Scientist: The target is an autophagy-related protein from Heterotrichida, and the site spans parts of its helices, strands and loops. The binder is a helical miniprotein of 88 residues.

Target sequence: MSTIETASFEERLRQAARFREKYIDRVPIVIQNDERCSLPRTMHNNLFIIPKNNTAGDLLALIRKKTYLPKTQAIAMFVGHQNLVMIDMTLSELYERYSDNDGFLYILCTDHEVFGN

Starting binder: MLLLTEEEVEDAYYDFSIKLDDILSSGKDLNEEKIAKLMDLAKEFFDFINNVDVTDPEIQEMLRSAAAQMAHLISIFQEKLKEKKAAQ

Predicted structure:
Amino acid sequence: MSTIETASFEERLRQAARFREKYIDRVPIVIQNDERCSLPRTMHNNLFIIPKNNTAGDLLALIRKKTYLPKTQAIAMFVGHQNLVMIDMTLSELYERYSDNDGFLYILCTDHEVFGN
Amino acid sequence: MLLLTEEEVEDAYYDFSIKLDDILSSGKDLNEEKIAKLMDLAKEFFDFINNVDVTDPEIQEMLRSAAAQMAHLISIFQEKLKEKKAAQ
């Protein structure tokens, strides 16, 4: 089984629909690392199926636990084209606004700001 | 020995992954109860792996890697709890 990111659009669409149907109170999220990011890129499973009423801050805390990152490590999350994710936004709101046409919500995690002045 | 389709094995894997994430996300600090829940889940997962017949190498690697990750997390958390108790 390939990672979600390398699967065809039709396979990604099928998988997202299957997850949403089986876990109706959750949203399927794919976490990505920027190529120049110093965060661990060896996360075994970058797919998260998280309760929709959880916040982005809850997701960030989970990511830190699974990657063993210190509390002091800065991590920013972005959706779409450089939209900064505020930690108090719900995952339901993020999914509604920013989910991909394949049915997954893609969130870029990085250890530095990606927007310029 | 369980006779499951590849899709049924993948579904079970995602169910275990969700359970792991839920335990980690419980909102409480690390304690003996959380470690016990992780160990119970790991035992359930290892029993599952030992009882399924999987021939697809990608699925075999997925299960093996997940088992290694669970064992590693438990080891780290046990060490952190030991350090926390020694500081009391």

Colleague: Every structure and binding verdict here is a prediction from a modeled interface, not a measurement. Each mutant is compared with the working design, the best binder so far.

Scientist: What about S65→D with H72→K, in the binder's third helix? S65 rests against target H44, and H72 against target Y68.

Colleague: The pair is predicted to be neutral, so the starting design stays. D65 adds a hydrogen bond to target H44 and K72 still meets target Y68, while binder E7 loses its salt bridge to target R14.

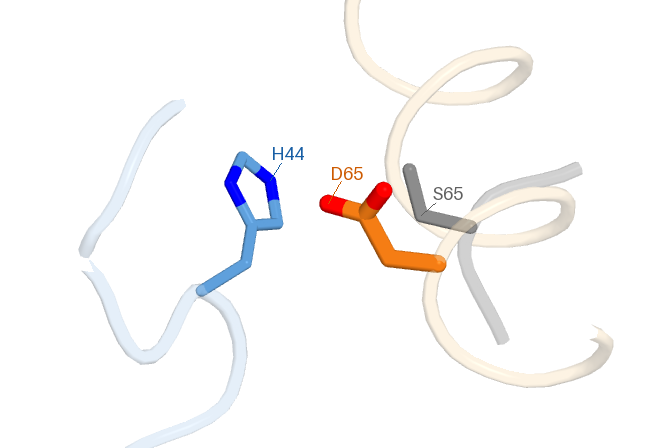
S65→D beside target H44, with the old side chain gray, the new one orange and target residues blue. The close-ups each come from a single predicted structure, whose polar contacts are dashed; some don't hold up in repeat predictions, and the text doesn't count them.

Scientist: And Y14→L with I18→L, in the first helix? Y14 touches target M1, F19 and L47, and I18 touches target Y23 and I49.

Colleague: They are predicted to weaken binding and are dropped. L14 meets target F19 and I49 but loses M1 and L47, while L18 keeps its partners. Leucine may cover this hydrophobic patch less well than a ring.

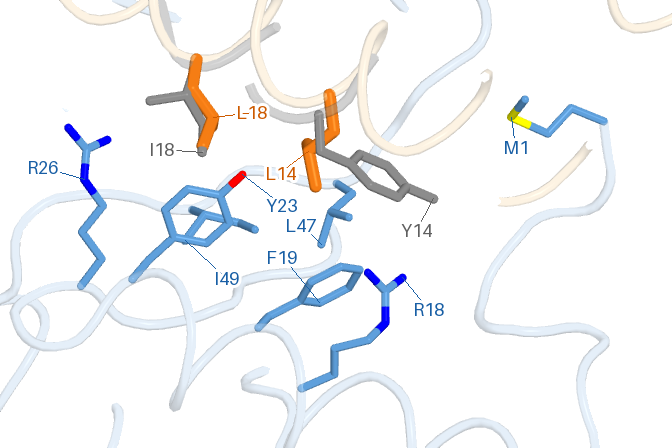
Y14→L and I18→L among target F19, Y23, L47 and I49.

Scientist: What do E7→K and S25→R do? E7 forms salt bridges with target R14 and R18, and S25 grazes target L62 and K65.

Colleague: The score is about level, and neither is kept. K7 pairs with target E11, and R25 reaches target I50, P51 and L62. Both also approach target arginines, R14 and R26 respectively, so repulsion may cancel the gains.

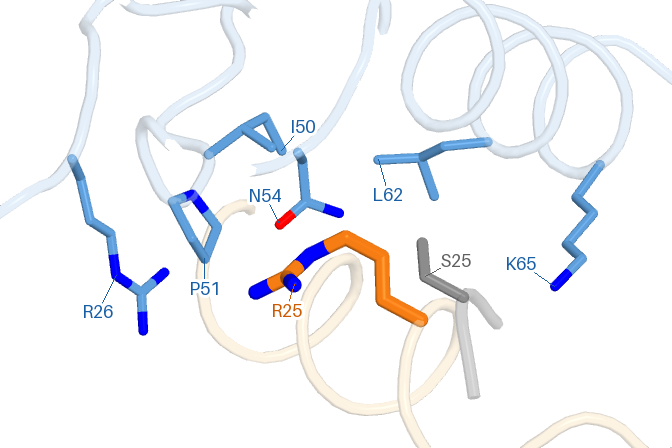
S25→R near target R26, I50, P51 and L62.

Scientist: Take D22→E, L24→F, E58→Q and L73→M. D22 pairs with target R26, L24 lies on target L62 and K66, E58 brushes target S2, and L73 meets target Y68.

Colleague: That mutant is predicted to bind far more weakly and is discarded. E22 and F24 keep their contacts, but Q58 and M73 have no steady partner, and binder S65 and H72 lose theirs. A loosened third helix may contribute.

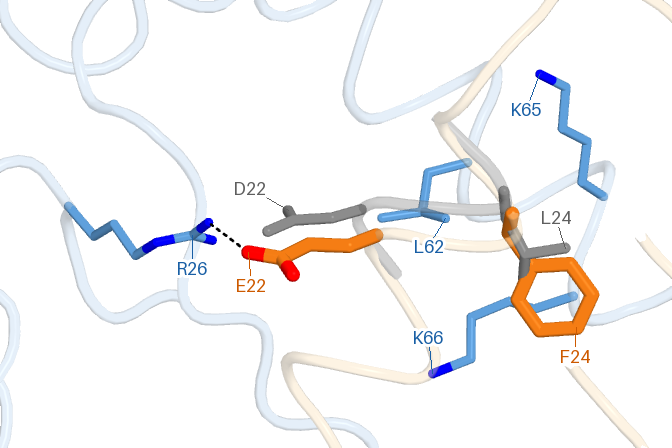
L24→F and D22→E with target R26, L62, K65 and K66.

Scientist: How about I18→A and I76→V? I18 sits on target Y23 and I49, and I76 on target Y68.

Colleague: By the score it is far inferior, so both isoleucines stay. The binder cannot be placed reliably, leaving no contacts to interpret. Both edits trim hydrophobic side chains, which plausibly costs packing.

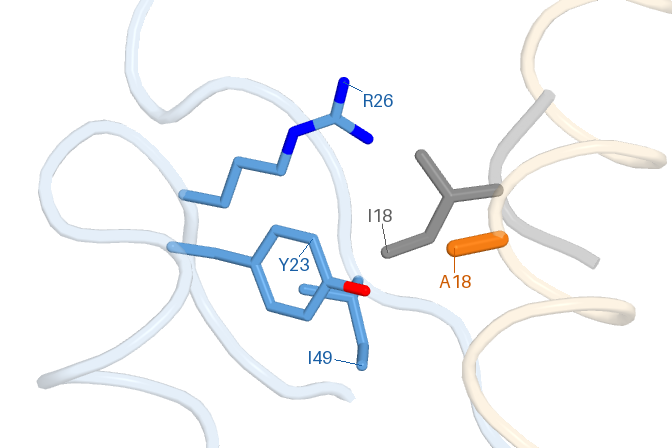
I18→A beside target Y23, R26 and I49.

Scientist: Consider M39→K, A66→L, Q69→E and H72→Q. M39 and A66 have no steady partner, Q69 skims target H44, K66 and Y68, and H72 leans on that Y68.

Colleague: The set is predicted to strengthen binding, and all four edits enter the working design. E69 forms a salt bridge with target K66, and both E69 and Q72 meet target M43. K39 and L66 make no steady contact. Binder E10 now pairs with target R18, as binder E7 loses its salt bridges. The new charge pair at 69 is a likely contributor, though it is not isolated.

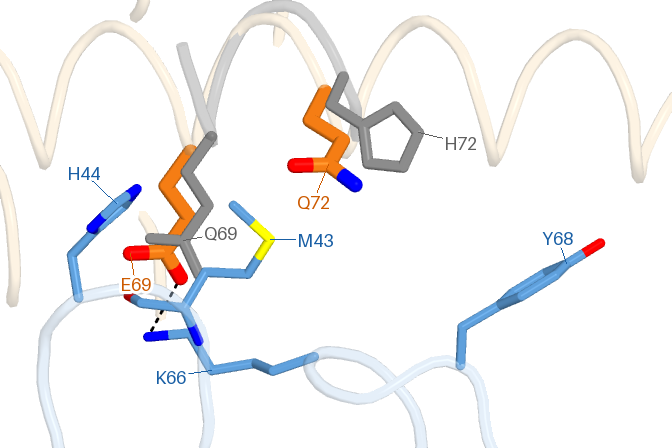
Q69→E and H72→Q among target M43, H44, K66 and Y68.

Scientist: What follows from I18→V, D21→N, E69→Q and Q72→E? I18 touches target Y23 and I49, D21 and E69 both pair with target K66, and Q72 touches target M43.

Colleague: Together they are predicted to be deleterious and are left out. V18 keeps its partners, and E72 hydrogen bonds to target Y68. N21 and Q69 offer target K66 hydrogen bonds instead of salt bridges, probably a poorer match for its positive charge.

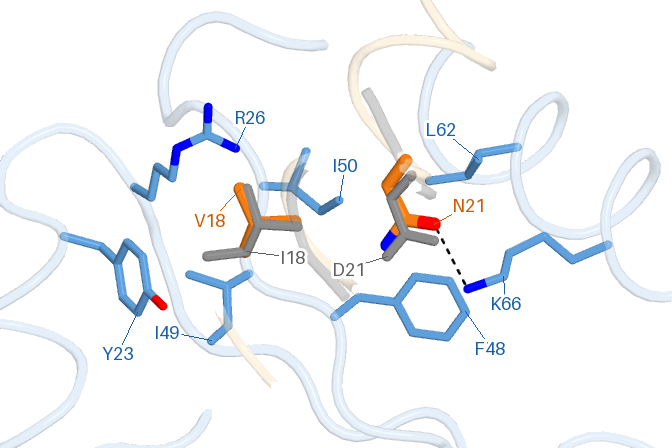
D21→N and I18→V with target Y23, I49, L62 and K66.

Scientist: And D15→N with L24→D? D15 pairs with target K22 and hydrogen bonds to target Y23, while L24 covers target L62 and K66.

Colleague: Binding is predicted to be much weaker, so the working design stands. N15 only grazes target Y23, and D24 trades its packing for a salt bridge to target K65. That bridge apparently cannot repay the combined losses.

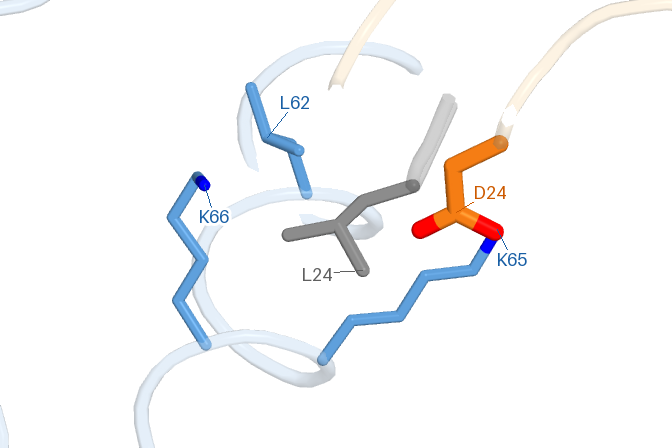
L24→D beside target L62, K65 and K66.

Scientist: What about L24→F with E69→Q? L24 rests on target L62 and K66, and E69 contacts target M43 and K66.

Colleague: This pair is predicted to be strongly deleterious and is dropped. F24 shifts its packing to target K65, and Q69 makes only glancing contacts. Target K66 thus loses both a hydrophobic neighbor and a charged partner, which may explain the decline.

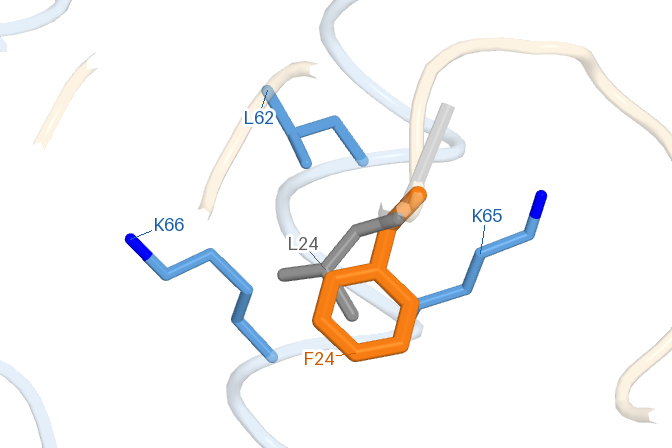
L24→F beside target L62, K65 and K66.

Scientist: Take E7→G, E10→D, R64→H and K80→E. E7 and E10 both engage target R18, R64 has no steady partner, and K80 lies on target Y68.

Colleague: Predicted binding is about unchanged, and none is carried forward. D10 keeps the salt bridge, G7 hardly reaches target R18, and H64 and E80 make no steady contact. The shorter acid seems sufficient at 10.

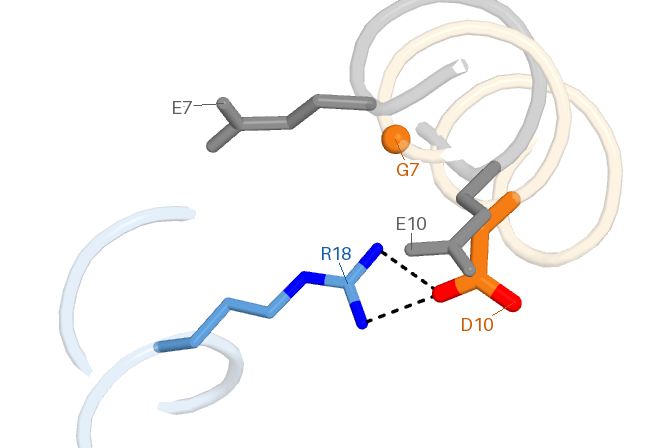
E10→D and E7→G near target R18.

Scientist: How do L24→F, E58→D, M62→F and I76→L fare? L24 meets target L62 and K66, E58 and M62 brush the target's N terminus, and I76 meets target Y68.

Colleague: The mutant is inferior by the score and is set aside. F62 spreads over target M1, S2 and T3, D58 stays marginal, and L76 keeps its partner. F24 lies on target L62 and K65 but leaves K66. Every mutant with F24 has scored lower, suggesting the ring fits poorly, though it never comes alone.

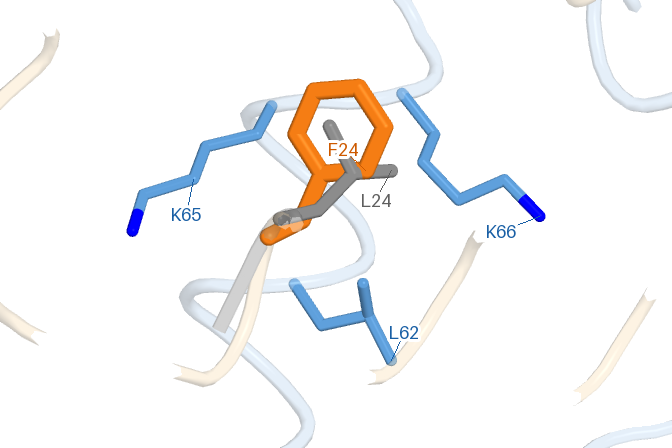
L24→F with target L62, K65 and K66.

Scientist: And I18→D with L24→I? I18 lies against target Y23 and I49, and L24 against target L62 and K66.

Colleague: They are predicted to weaken binding greatly and are not kept. No dependable bound arrangement emerges. A charge on the hydrophobic patch under position 18 is a plausible cause, but this mutant cannot separate the edits.

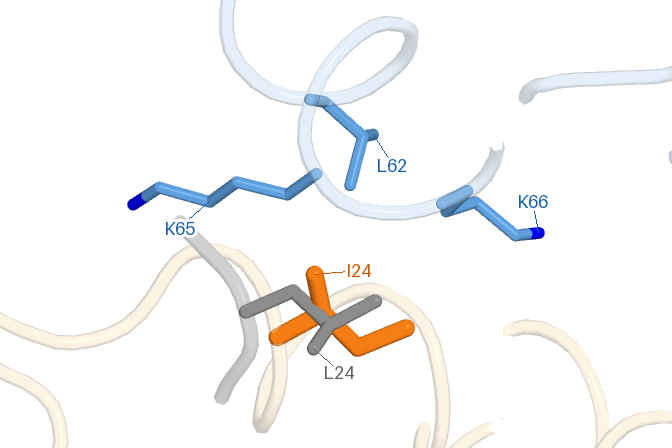
L24→I near target L62, K65 and K66.

Scientist: Consider Y14→F, D15→S, I18→L and S65→D. On the target, Y14 touches F19 and L47, D15 engages K22 and Y23, I18 meets Y23 and I49, and S65 meets H44.

Colleague: That combination is predicted to bind more weakly, so it is dropped. F14, L18 and D65 keep their partners, and L18 adds target R26. S15 loses both the salt bridge and the hydrogen bond, making it a reasonable suspect.

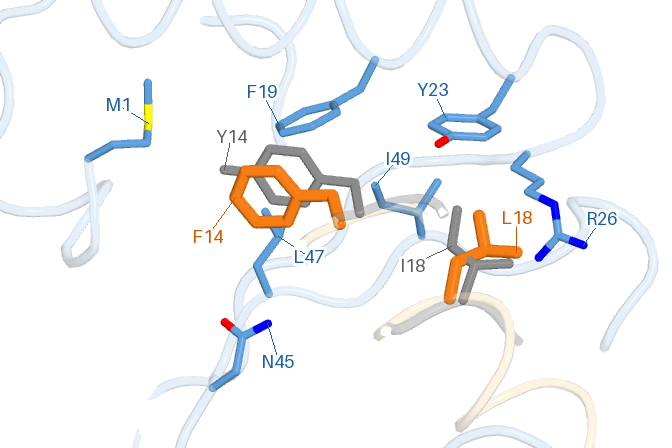
Y14→F and I18→L among target F19, Y23, R26, L47 and I49.

Scientist: What about E7→K and Y14→S? E7 has a backbone hydrogen bond with target R18, and Y14 covers target F19 and L47.

Colleague: The pair is predicted to be deleterious, and neither stays. S14 touches target Y23 instead, K7 has no steady partner, and binder E10 loses its bridge to target R18. Since K7 appears earlier in a neutral mutant, the missing ring is the likelier cause.

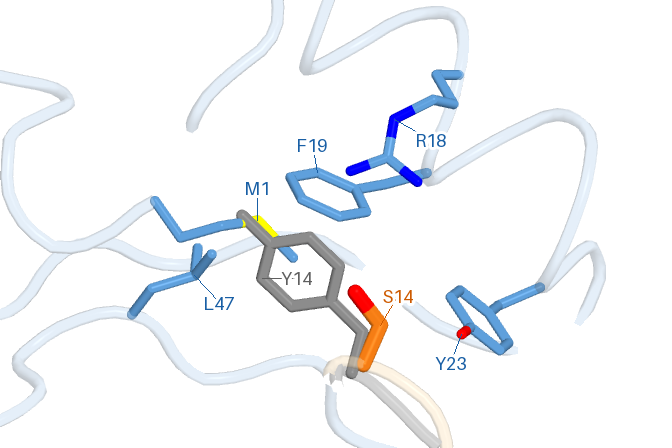
Y14→S near target F19, Y23 and L47.

Scientist: And E58→L with K80→Y? E58 skims target M1 and S2, and K80 rests on target Y68.

Colleague: These are predicted to be neutral, leaving the working design as it is. Neither new side chain holds a target contact, while binder E69 gains one with target H44. Both edited positions appear peripheral.

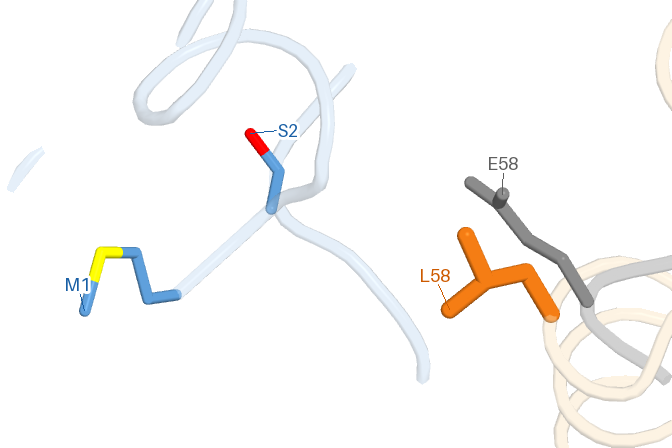
E58→L near target M1 and S2.

Scientist: What do D21→L and K80→R do? D21 touches target L62 and pairs with target K66, and K80 meets target Y68.

Colleague: They are predicted to weaken binding and are discarded. L21 nestles against target F48 and L62 but has no salt bridge, and R80 only grazes target Y68. As position 80 changes in neutral mutants too, the lost acid probably matters more.

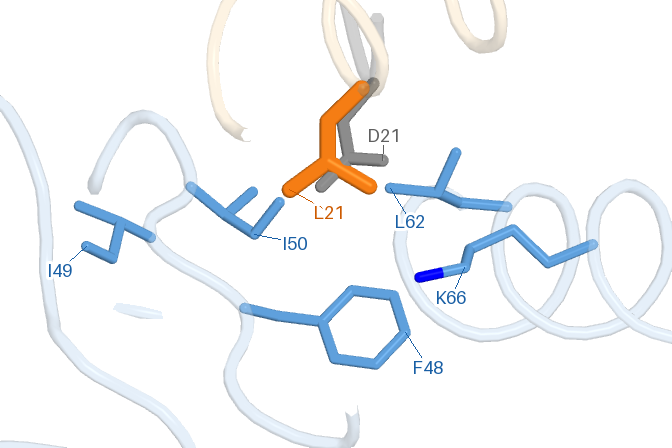
D21→L among target F48, L62 and K66.

Scientist: Take I18→V, A68→V, E69→Q and F77→W. I18 sits on target Y23 and I49, A68 has no steady partner, E69 engages target M43 and K66, and F77 brushes target K65.

Colleague: By the score this mutant is inferior, and it is not adopted. V18 keeps its partners, V68 and W77 scarcely reach the target, and Q69 moves to target H44. Losing the salt bridge at 69 may again be costly, as may the smaller side chain at 18.

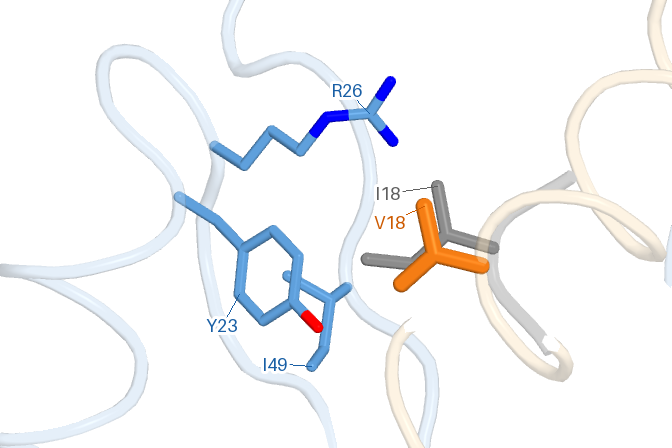
I18→V beside target Y23, R26 and I49.

Scientist: How about L20→W with L24→I? L20 grazes target K66. L24 lies on target L62 and K66 and has a backbone hydrogen bond with target K65.

Colleague: The mutant is predicted to bind more tightly and becomes the working design. I24 lacks that hydrogen bond but presses against target L62, K65 and K66 together, and W20 has no steady contact. Binder Y13 gains a hydrogen bond to target H44, and binder E7 regains its bridge to target R18. Isoleucine may fit better, or tryptophan may act indirectly. This also points toward D18 as the problem in the earlier mutant carrying I24.

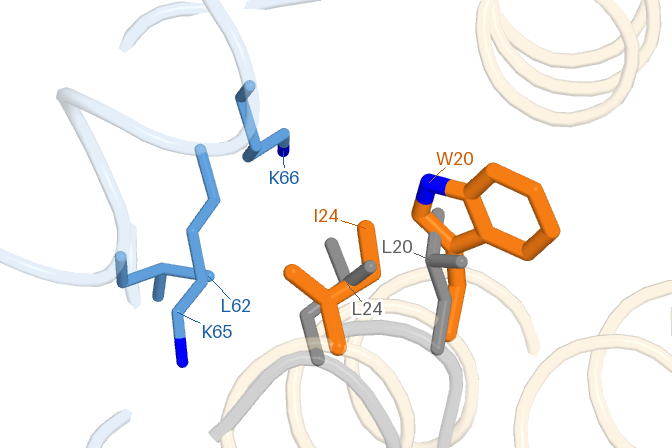
L24→I and L20→W with target L62, K65 and K66.

Scientist: Which design is best overall?

Colleague: That one, which is predicted to bind far more tightly than the start and has a confidently modeled interface. It carries L20→W, L24→I, M39→K, A66→L, Q69→E and H72→Q.

Final binder: MLLLTEEEVEDAYYDFSIKWDDIISSGKDLNEEKIAKLKDLAKEFFDFINNVDVTDPEIQEMLRSLAAEMAQLISIFQEKLKEKKAAQ

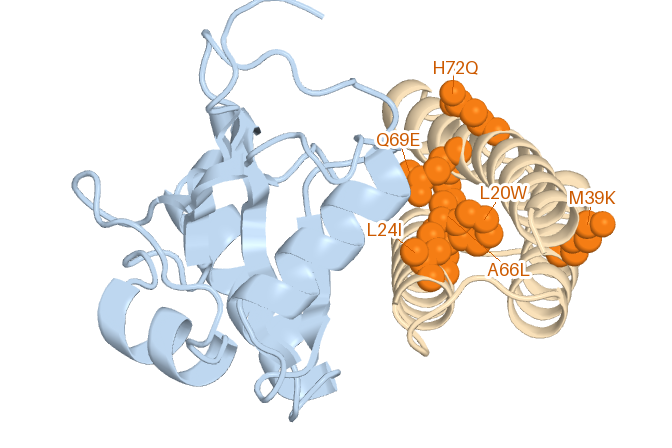
The final complex, with the target pale blue, the binder pale orange and side chains that differ from the start as orange spheres.

Scientist: So what does this target want from a binder?

Colleague: The predictions favor a first helix with hydrophobic anchors: an aromatic ring at 14 over target F19 and L47, isoleucine at 18 on target Y23 and I49, and isoleucine or leucine at 24 against target L62 and K66. Around them they favor acids facing the target's positive charges: 7, 10 or 11 toward R18, 15 toward K22, 22 toward R26, and both 21 and the third helix's 69 toward K66. That helix also covers target H44 and Y68.

They disfavor shrinking 14, replacing I18, putting a ring or an acid at 24, and removing the charge at 15, 21 or 69, while binder positions 7, 58 and 80 look tolerant. Because every mutant combines edits, each of these preferences remains an inference.